# A nanobody against a helix-turn-helix transcriptional regulator

The surface covered by the binder lay on a helix-turn-helix transcriptional regulator from Alphaproteobacteria, whose sequence here may represent a single domain. It comprised helical faces rich in alanine, with glutamates along one side and a tryptophan and a glycine in the adjoining loops.

Target sequence: MELTQELCKAARGLKQWSVKELAEASGLSVDTLRSFESGRTKRLSVGNQNAAVTAFEAAGIEFIPENGGGAGVRFSERGVDGQ

Starting nanobody (VHH): QVQLVESGGGSVQAGGSLRLSCAASGYSLYDYWVGWFRQAPGKEREGVAALLAKLGATYYADSVKGRFTVSLDNAKNTVYLQMNSLKPEDTALYYCAATDKSIVHQLDPSKYDYWGQGTQVTVSA

A model of the two together, with the target as the first chain:
Amino acid sequence: MELTQELCKAARGLKQWSVKELAEASGLSVDTLRSFESGRTKRLSVGNQNAAVTAFEAAGIEFIPENGGGAGVRFSERGVDGQ
Amino acid sequence: QVQLVESGGGSVQAGGSLRLSCAASGYSLYDYWVGWFRQAPGKEREGVAALLAKLGATYYADSVKGRFTVSLDNAKNTVYLQMNSLKPEDTALYYCAATDKSIVHQLDPSKYDYWGQGTQVTVSA
């Protein structure tokens, strides 16, 4: 599954994270994330994409690939920690 | 300087549970990456779990996912590692570590600046 700028913004919205907070969680630079979300950089590198996705997953976000519907993002579990 | 003191280690039979504590003095761990690491005799130190409480971010090694949970009691400035369904291969000296730096590999021990002395966990078959 590819992390698009739209999915990244949506995931940040669910967490109410700033770009700086995503940078702190993922280890990516603020400039890298801003360039990606503004569209100046069309795609994150595989390594940077993995870092961002892993940070969101660590914070309770799940990415949903296309499977009969479009790609999406949601909270991974409601009121239940990693089982 | 951040000073970290681990406690809660001990001996338990396989399938049992232990809770490790990492208490900090001087600085709030809420803003720090806090990691749990372990080292078995003859092996390299490996990351077990990590937490950045202010962002609600947790990381776990694949070998402990679903069995271990890291958390912070902010009022006590103490990070816990709840270890359930323990296995003999979990036997190790467990360390907590902390850093206030941004890090890319949250389970990499070389990324952490402050370390406790370790607490022994022994799991018998």
């Amino acid at each position: 599954m590819e992390l698009t700028q739209e999915l990244c913004k949506a995931a940040r919205g669910l967490k109410q994270w700033s770009v700086k907070e995503l940078a702190e969680a993922s280890g990516l630079s603020v400039d890298t994330l801003r360039s990606f979300e503004s569209g100046r950089t069309k795609r994150l590198s595989v390594g940077n994409q993995n870092a961002a996705v892993t940070a969101f997953e660590a914070a309770g976000i799940e990415f949903i690939p296309e499977n009969g519907g479009g790609a999406g993002v949601r909270f991974s579990e409601r009121g239940v920690d990693g089982q | 300087q951040v000073q970290l003191v681990e406690s809660g280690g001990g001996s338990v039979q396989a399938g049992g549970s232990l809770r490790l504590s990492c208490a900090a003095s001087g600085y709030s761990l809420y803003d720090y990456w806090v990691g749990w690491f372990r080292q078995a005799p003859g092996k390299e130190r490996e990351g077990v779990a990590a937490l950045l409480a202010k962002l609600g971010a947790t990381y776990y090694a694949d070998s402990v996912k679903g069995r271990f949970t890291v958390s912070l009691d902010n009022a006590k400035n103490t990070v816990y590692l709840q270890m359930n369904s323990l296995k003999p291969e979990d036997t190790a000296l467990y360390y907590c570590a902390a850093t206030d730096k941004s890090i890319v590999h949250q389970l990499d021990p070389s990324k952490y600046d402050y370390w406790g002395q370790g607490t022994q966990v022994t799991v018998s078959a």

Residues were numbered sequentially along each chain, not by an antibody scheme. All structures and binding effects were model predictions, and experiments might show something different. At each step, a script applied one or more mutations to the current lead, the best design up to that point.

## CDR2 and CDR3 against the helices

Step 1 changed Gly56 to His in the binder's CDR2, which seemed not to matter for predicted binding. Neither the starting nanobody nor the variant could be placed reliably on the target, so there were no contacts to compare. The starting design remained the current lead.

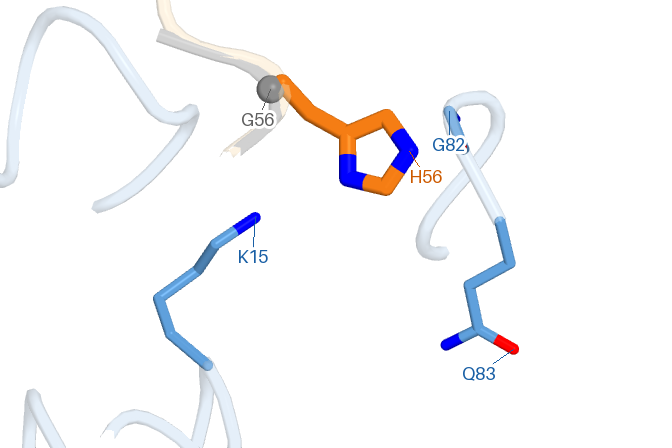
Gly56 to His, with the old residue in gray, the new side chain in orange and target Lys15, Gly82 and Gln83 in blue. Throughout, dashed lines are the polar contacts of just the one model drawn; some don't hold up in repeat predictions, and the text doesn't count them.

Step 2 changed Ile103 to Pro in CDR3, and predicted affinity improved over the current lead. The binder now took up a defined position, although Pro103 only grazed target Gly27. Proline restricts the backbone, so the benefit may have come from shaping the loop. Pro103 was carried forward.

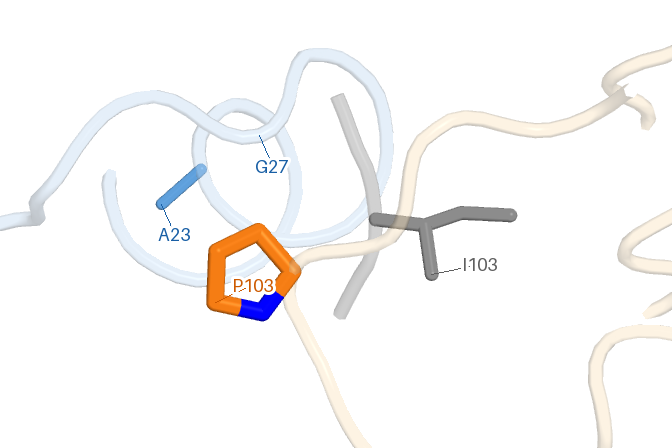
Ile103 to Pro, with target Ala23 and Gly27.

Step 3 combined Thr58 to Ile with Ser102 to Pro, and the pair appeared beneficial to modelled binding. Binder residue 58 kept its main-chain hydrogen bond to the backbone of target Ala58. Pro102 rested against target Glu24 as serine had, and binder Leu52 now met that glutamate too. Further stiffening of CDR3 was a plausible cause, but neither mutation was tested alone. Both were kept.

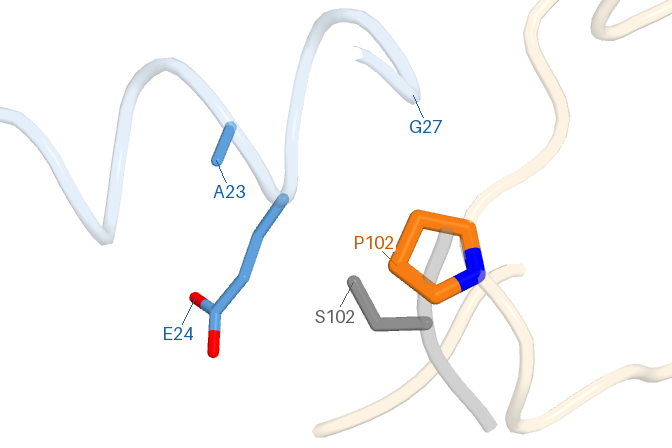
Ser102 to Pro, with target Ala23, Glu24 and Gly27.

Step 4, Leu52 to Ile with Pro102 to Leu, seemed to hurt predicted binding. Leu102 still lay against target Glu24, but Ile52 hardly reached it. Binder Trp33 lost its hydrogen bond to that residue's backbone, binder Val104 came away from target Gly27, and binder Tyr59 switched its backbone partner from target Ala55 to Ala25. New packing of binder Leu55 on target Glu24 and binder Ala57 on target Ala58 apparently did not compensate. Both mutations were dropped.

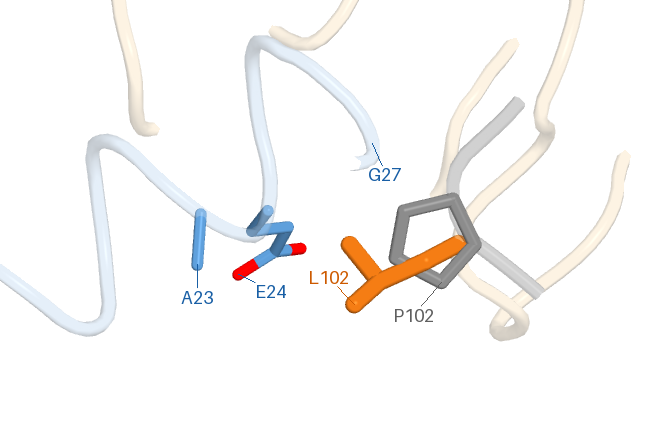
Pro102 to Leu, with target Ala23, Glu24 and Gly27.

## Around target Ala58 and Glu24

Step 5 changed Ala57 to Tyr in CDR2, and predicted affinity fell far below that of the current lead. Alanine had lightly brushed target Ala58 and Ala59, whereas the tyrosine variant had no dependable placement. The ring was probably too large for the space beside the helix. Ala57 stayed.

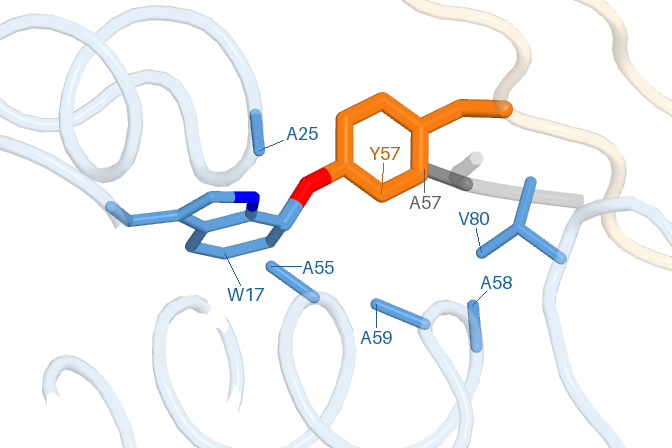
Ala57 to Tyr, with target Trp17, Ala25, Ala55, Ala58 and Ala59.

Step 6 combined Trp33 to Tyr, Leu52 to Lys and Pro102 to Ser, which appeared detrimental to modelled binding. In the lead, Trp33 of CDR1 had hydrogen-bonded to the backbone of target Glu24 and covered target Ala25, while Leu52 and Pro102 flanked the same glutamate. The variant lacked a clear binding mode. Ser102 had been compatible with one earlier, which cast some suspicion on the other mutations. None was kept.

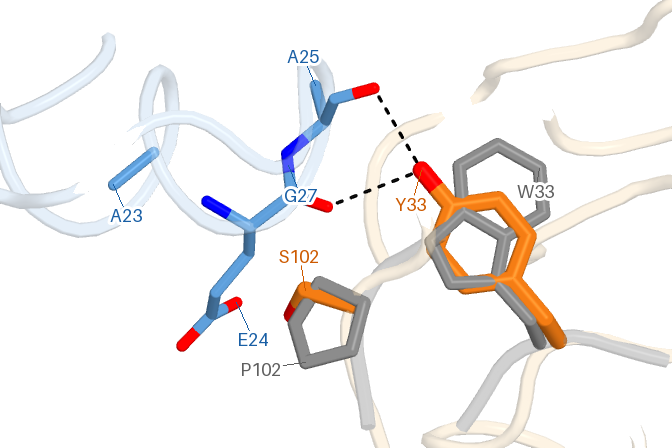
Trp33 to Tyr and Pro102 to Ser, with target Ala23, Glu24, Ala25 and Gly27.

Step 7, Ala57 to Val, seemed to help predicted binding. Where alanine had made only glancing contact, valine settled against target Trp17 and Ala58, although binder Leu55 lost its contact with target Ala25. A small branched side chain probably filled a hydrophobic gap that alanine left open and tyrosine overfilled. Val57 joined the current lead.

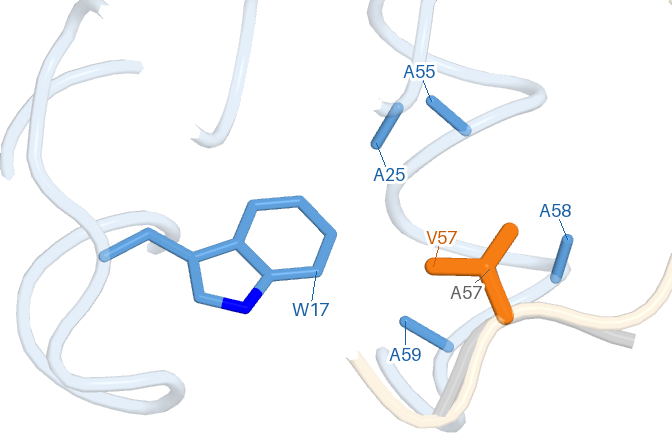
Ala57 to Val, with target Trp17, Ala25, Ala55, Ala58 and Ala59.

## From target Glu24 to the Gly27 loop

Step 8 paired Val104 to Ile with Asp113 to Lys, both in CDR3, and predicted affinity stayed about level with the current lead. Valine had skimmed target Ser26 and Gly27, while the longer isoleucine pressed against target Gly27 and Ala51. Binder residue 113 had no lasting target contact in either form. The added packing brought no evident net gain, and neither mutation was adopted.

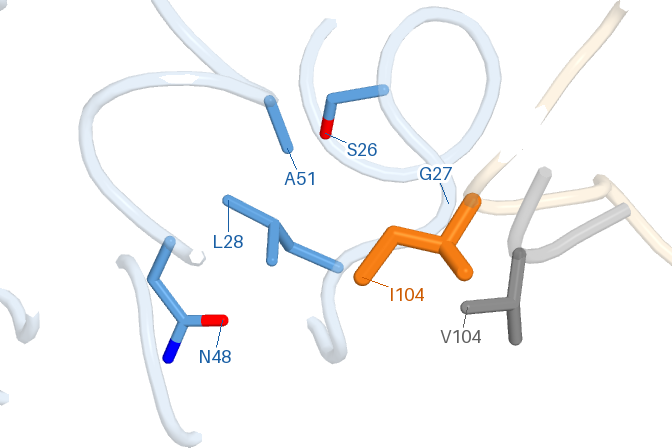
Val104 to Ile, with target Ser26, Gly27, Leu28, Asn48 and Ala51.

Step 9, Leu52 to Phe in CDR2, appeared detrimental to computed binding. Both side chains leaned on target Glu24, so the contacts did not explain the decline. The rigid ring may have fitted less comfortably among the binder residues then surrounding it. Leu52 stayed.

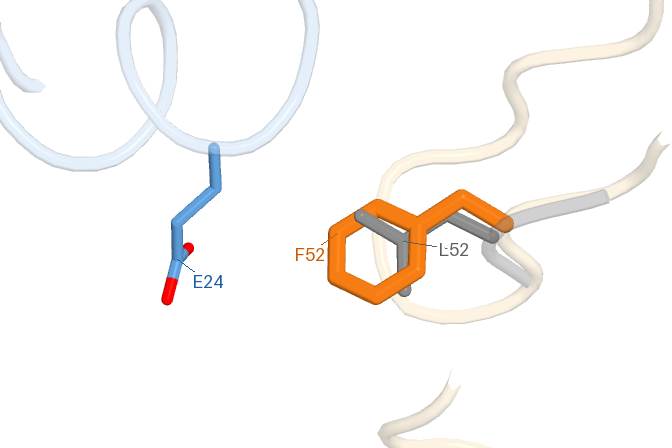
Leu52 to Phe, with target Glu24.

## CDR2 across target Trp17 and Thr54, and the periphery

Step 10 combined Leu55 to Val with Tyr59 to Leu and seemed to hurt predicted binding. Val55 preserved the contacts with target Trp17 and Glu21. Tyr59 had hydrogen-bonded to the backbone of target Ala25 and Ala55 and lain across target Thr54 and Ala58, but leucine kept only the Ala58 contact. Losing the polar ring was the more visible explanation, though the mutations were not separated. Both were discarded.

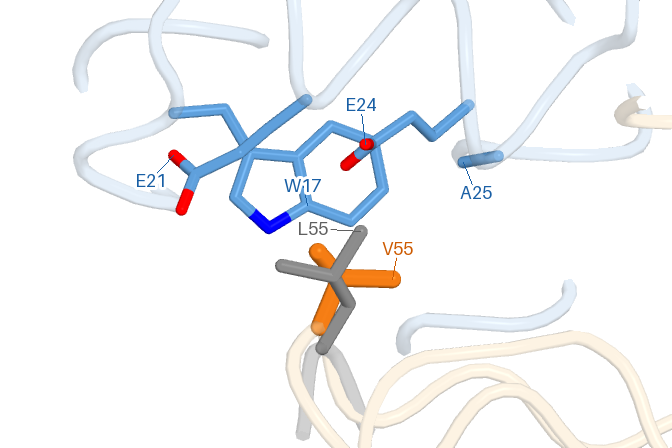
Leu55 to Val, with target Trp17, Glu21, Glu24 and Ala25.

Step 11 introduced Asp31 to Arg, Leu55 to Phe and Tyr59 to Ser, and predicted affinity dropped steeply from the current lead. No trustworthy complex emerged. Asp31 in CDR1 had not steadily touched the target, whereas Leu55 and Tyr59 had both been engaged. Crowding near target Trp17 and a gap over target Thr54 and Ala58 were possible causes. The lead was unchanged.

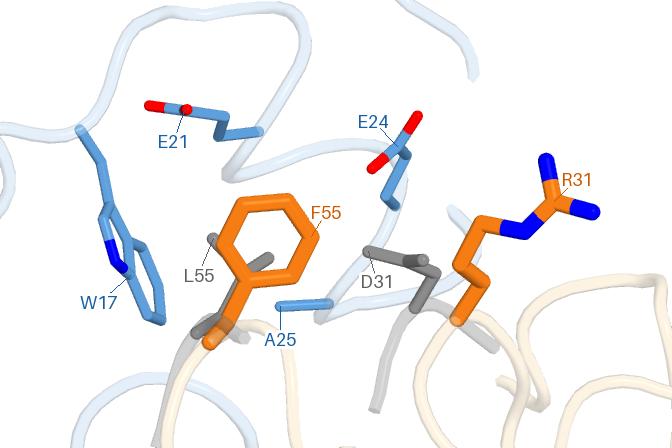
Leu55 to Phe and Asp31 to Arg, with target Trp17, Glu21, Glu24 and Ala25.

Step 12, comprising Asp31 to Asn, Leu55 to Val and Ile58 to Val, appeared highly detrimental to modelled binding. Binder residue 31 still had no steady partner. Val55 added target Ala25 to its Trp17 and Glu21 contacts, and binder Val57 reached target Ala59. However, Val58 lost the backbone hydrogen bond to target Ala58 and scarcely met that residue. Since both threonine and isoleucine had supported this bond, its loss suggested a shift of the CDR2 main chain that extra packing could not offset. All three mutations were dropped.

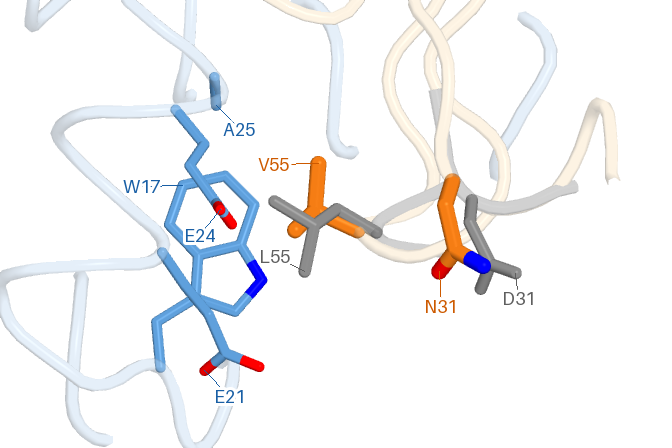
Leu55 to Val and Asp31 to Asn, with target Trp17, Glu21, Glu24 and Ala25.

Step 13 made Asp113 to Lys alone, which seemed not to matter for predicted binding. Neither side chain engaged the target consistently, which probably explained why a charge reversal was tolerated. The result also suggested that Val104 to Ile had been roughly neutral in step 8. Asp113 stayed.

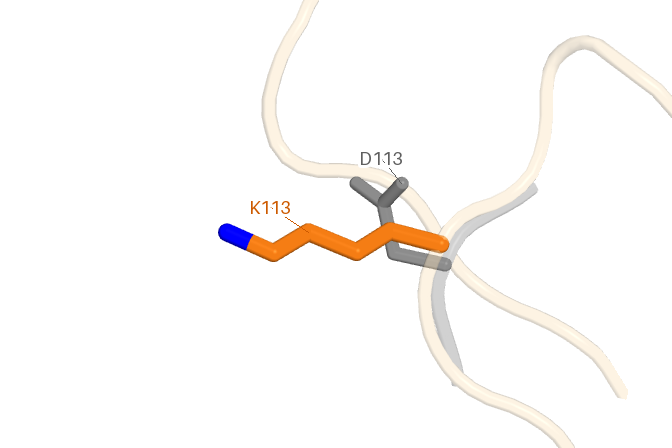
Asp113 to Lys, with no target residue near enough to be drawn.

## Binder positions 52, 59 and 104

Step 14 combined Leu52 to Phe, Tyr59 to His and Lys111 to Glu, and predicted affinity rose above that of the current lead. Phe52 remained against target Glu24, and binder residue 111 in CDR3 had no stable contact before or after. His59 kept a ring over target Thr54 and Ala58 but gave up tyrosine's hydrogen bonds, and binder Gln106 lost its bond to the backbone of target Ala25.

These contacts did not account for the gain. Because Phe52 alone had been unfavorable, His59, Glu111 or the combination seemed the likelier source. All three were carried forward.

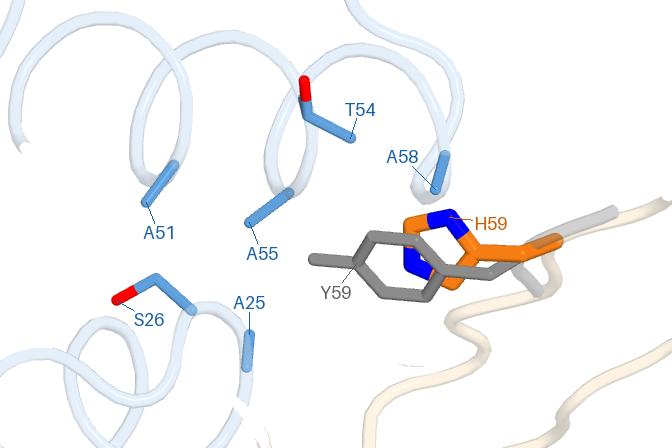
Tyr59 to His, with target Ala25, Thr54, Ala55 and Ala58.

Step 15, His59 to Tyr with Val104 to Ile, appeared strongly detrimental to computed binding. Tyrosine kept the packing on target Thr54 and Ala58 and regained a hydrogen bond to the backbone of target Ala55. Binder residue 104 met target Gly27 either way, so no lost contact explained the fall. As in step 9, the binder carried Phe52 together with Tyr59, which hinted that these rings suited each other poorly. Neither mutation was kept.

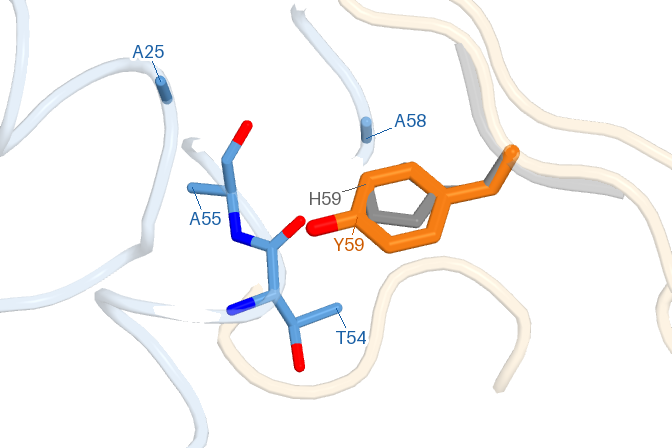
His59 to Tyr, with target Ala25, Thr54, Ala55 and Ala58.

Step 16 combined Trp33 to Ile, Phe52 to His and His59 to Asp, and seemed to hurt predicted binding severely. The variant could not be positioned with confidence. Isoleucine had no counterpart to the indole NH that could bond to the backbone of target Glu24, histidine made the contact with that glutamate more polar, and aspartate replaced the ring over target Thr54 and Ala58 with a short, charged group. Any of these could have contributed, and all were discarded.

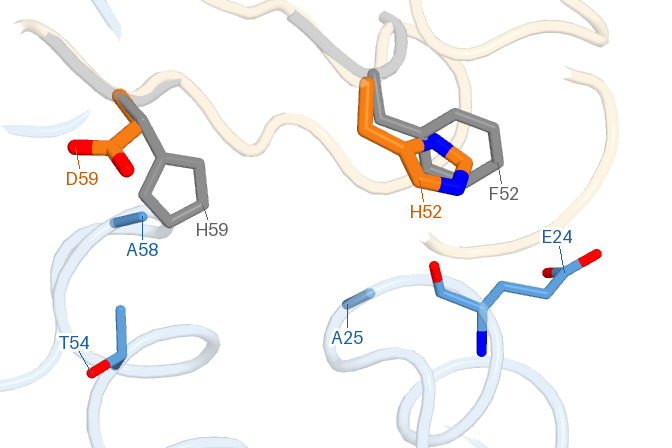
His59 to Asp and Phe52 to His, overlaid on the earlier design's pose, with target Glu24, Ala25, Thr54 and Ala58.

Step 17 paired Phe52 to Leu with Val104 to Ile, and predicted affinity improved on the current lead. Leucine maintained the contact with target Glu24, while Ile104 extended from target Gly27 to Ala51. Leucine had outperformed phenylalanine in step 9, and neither earlier variant with Ile104 had brought a gain. The return to Leu52 was therefore a plausible contributor, although Ile104 might also have helped in this setting. Both entered the current lead.

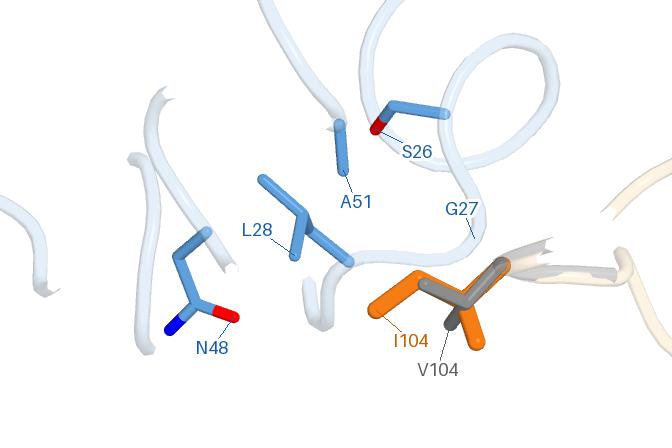
Val104 to Ile, with target Ser26, Gly27, Leu28, Asn48 and Ala51.

## Side chains facing target Glu24 and Trp17

Step 18, Pro102 to Asp in CDR3, appeared very detrimental to modelled binding. Proline had sat against target Glu24, and with aspartate the complex was no longer well defined. Serine and leucine had both allowed this contact, so repulsion between the carboxylates was a likely factor beyond any loss of loop rigidity. Pro102 stayed.

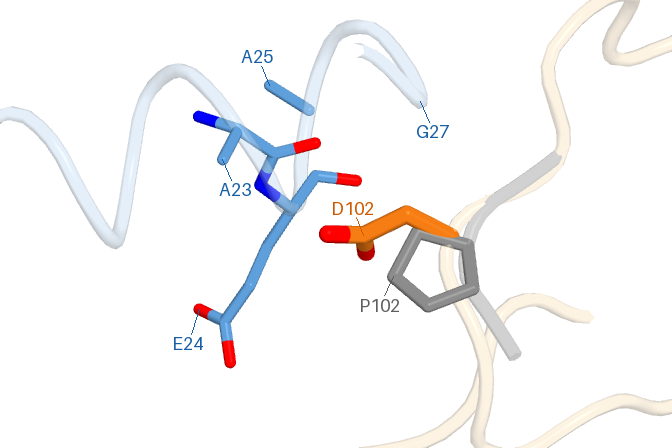
Pro102 to Asp, overlaid on the earlier design's pose, with target Ala23, Glu24, Ala25 and Gly27.

Step 19 combined Leu52 to Gln with Val57 to Tyr and seemed to hurt predicted binding greatly. Leu52 had contacted target Glu24, and Val57 had nestled against target Trp17 and Ala58, but the variant found no convincing orientation. Tyr57 alone had done similar damage in step 5, making crowding a likely cause, while the effect of Gln52 remained unresolved. Neither was kept.

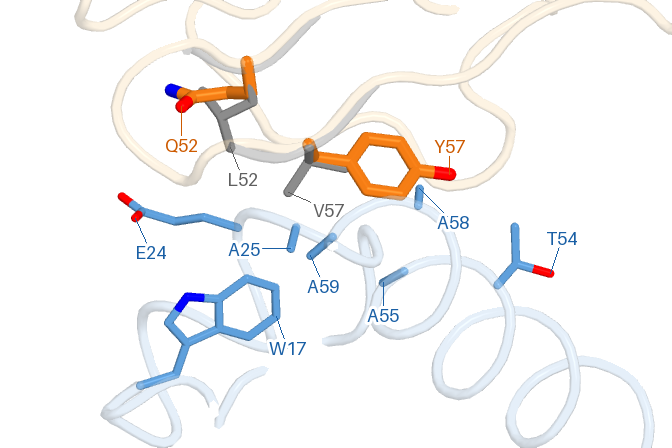
Val57 to Tyr and Leu52 to Gln, overlaid on the earlier design's pose, with target Trp17, Glu24, Ala58 and Ala59.

## The whole interface

The best design was the lead from step 17, which had a confidently modelled interface and far better predicted binding than the start. It carried Ala57 to Val, Thr58 to Ile, Tyr59 to His, Ser102 to Pro, Ile103 to Pro, Val104 to Ile and Lys111 to Glu.

Final nanobody: QVQLVESGGGSVQAGGSLRLSCAASGYSLYDYWVGWFRQAPGKEREGVAALLAKLGVIHYADSVKGRFTVSLDNAKNTVYLQMNSLKPEDTALYYCAATDKPPIHQLDPSEYDYWGQGTQVTVSA

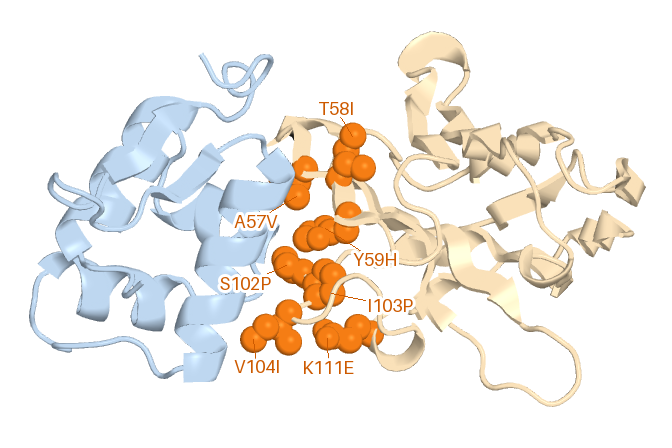
The final complex, with the target in pale blue, the binder in pale orange and the side chains that differ from the start as orange spheres.

The predictions favored modestly sized nonpolar side chains in CDR2: Leu52 against target Glu24, Leu55 against target Trp17 and Glu21, and Val57 against target Trp17 and Ala58. Single mutations supported the choices at 52 and 57. Next to these, binder Ile58 held a backbone hydrogen bond to target Ala58. Position 59 did best with a polar ring over target Thr54 and Ala58, histidine in the best design.

Around target Glu24 and Ala25, the favored arrangement had binder Trp33 and Gln106 bonding to the target backbone, and binder Lys54 forming a salt bridge with the glutamate, although Lys54 and Gln106 were never varied. In CDR3, the predictions favored prolines at 102 and 103, followed by a branched hydrophobic residue at 104 over target Gly27. The charge at binder position 113 mattered little.

The clearest things to avoid, by these predictions, were a bulky ring at binder position 57 and an acidic side chain at 102. Variants that replaced Trp33, put a polar residue at 52, altered Leu55 or removed the ring at 59 also fared worse, though always alongside other mutations. Overall, the modelled target favored a close fit of compact side chains, and added contacts alone did not reliably improve a design.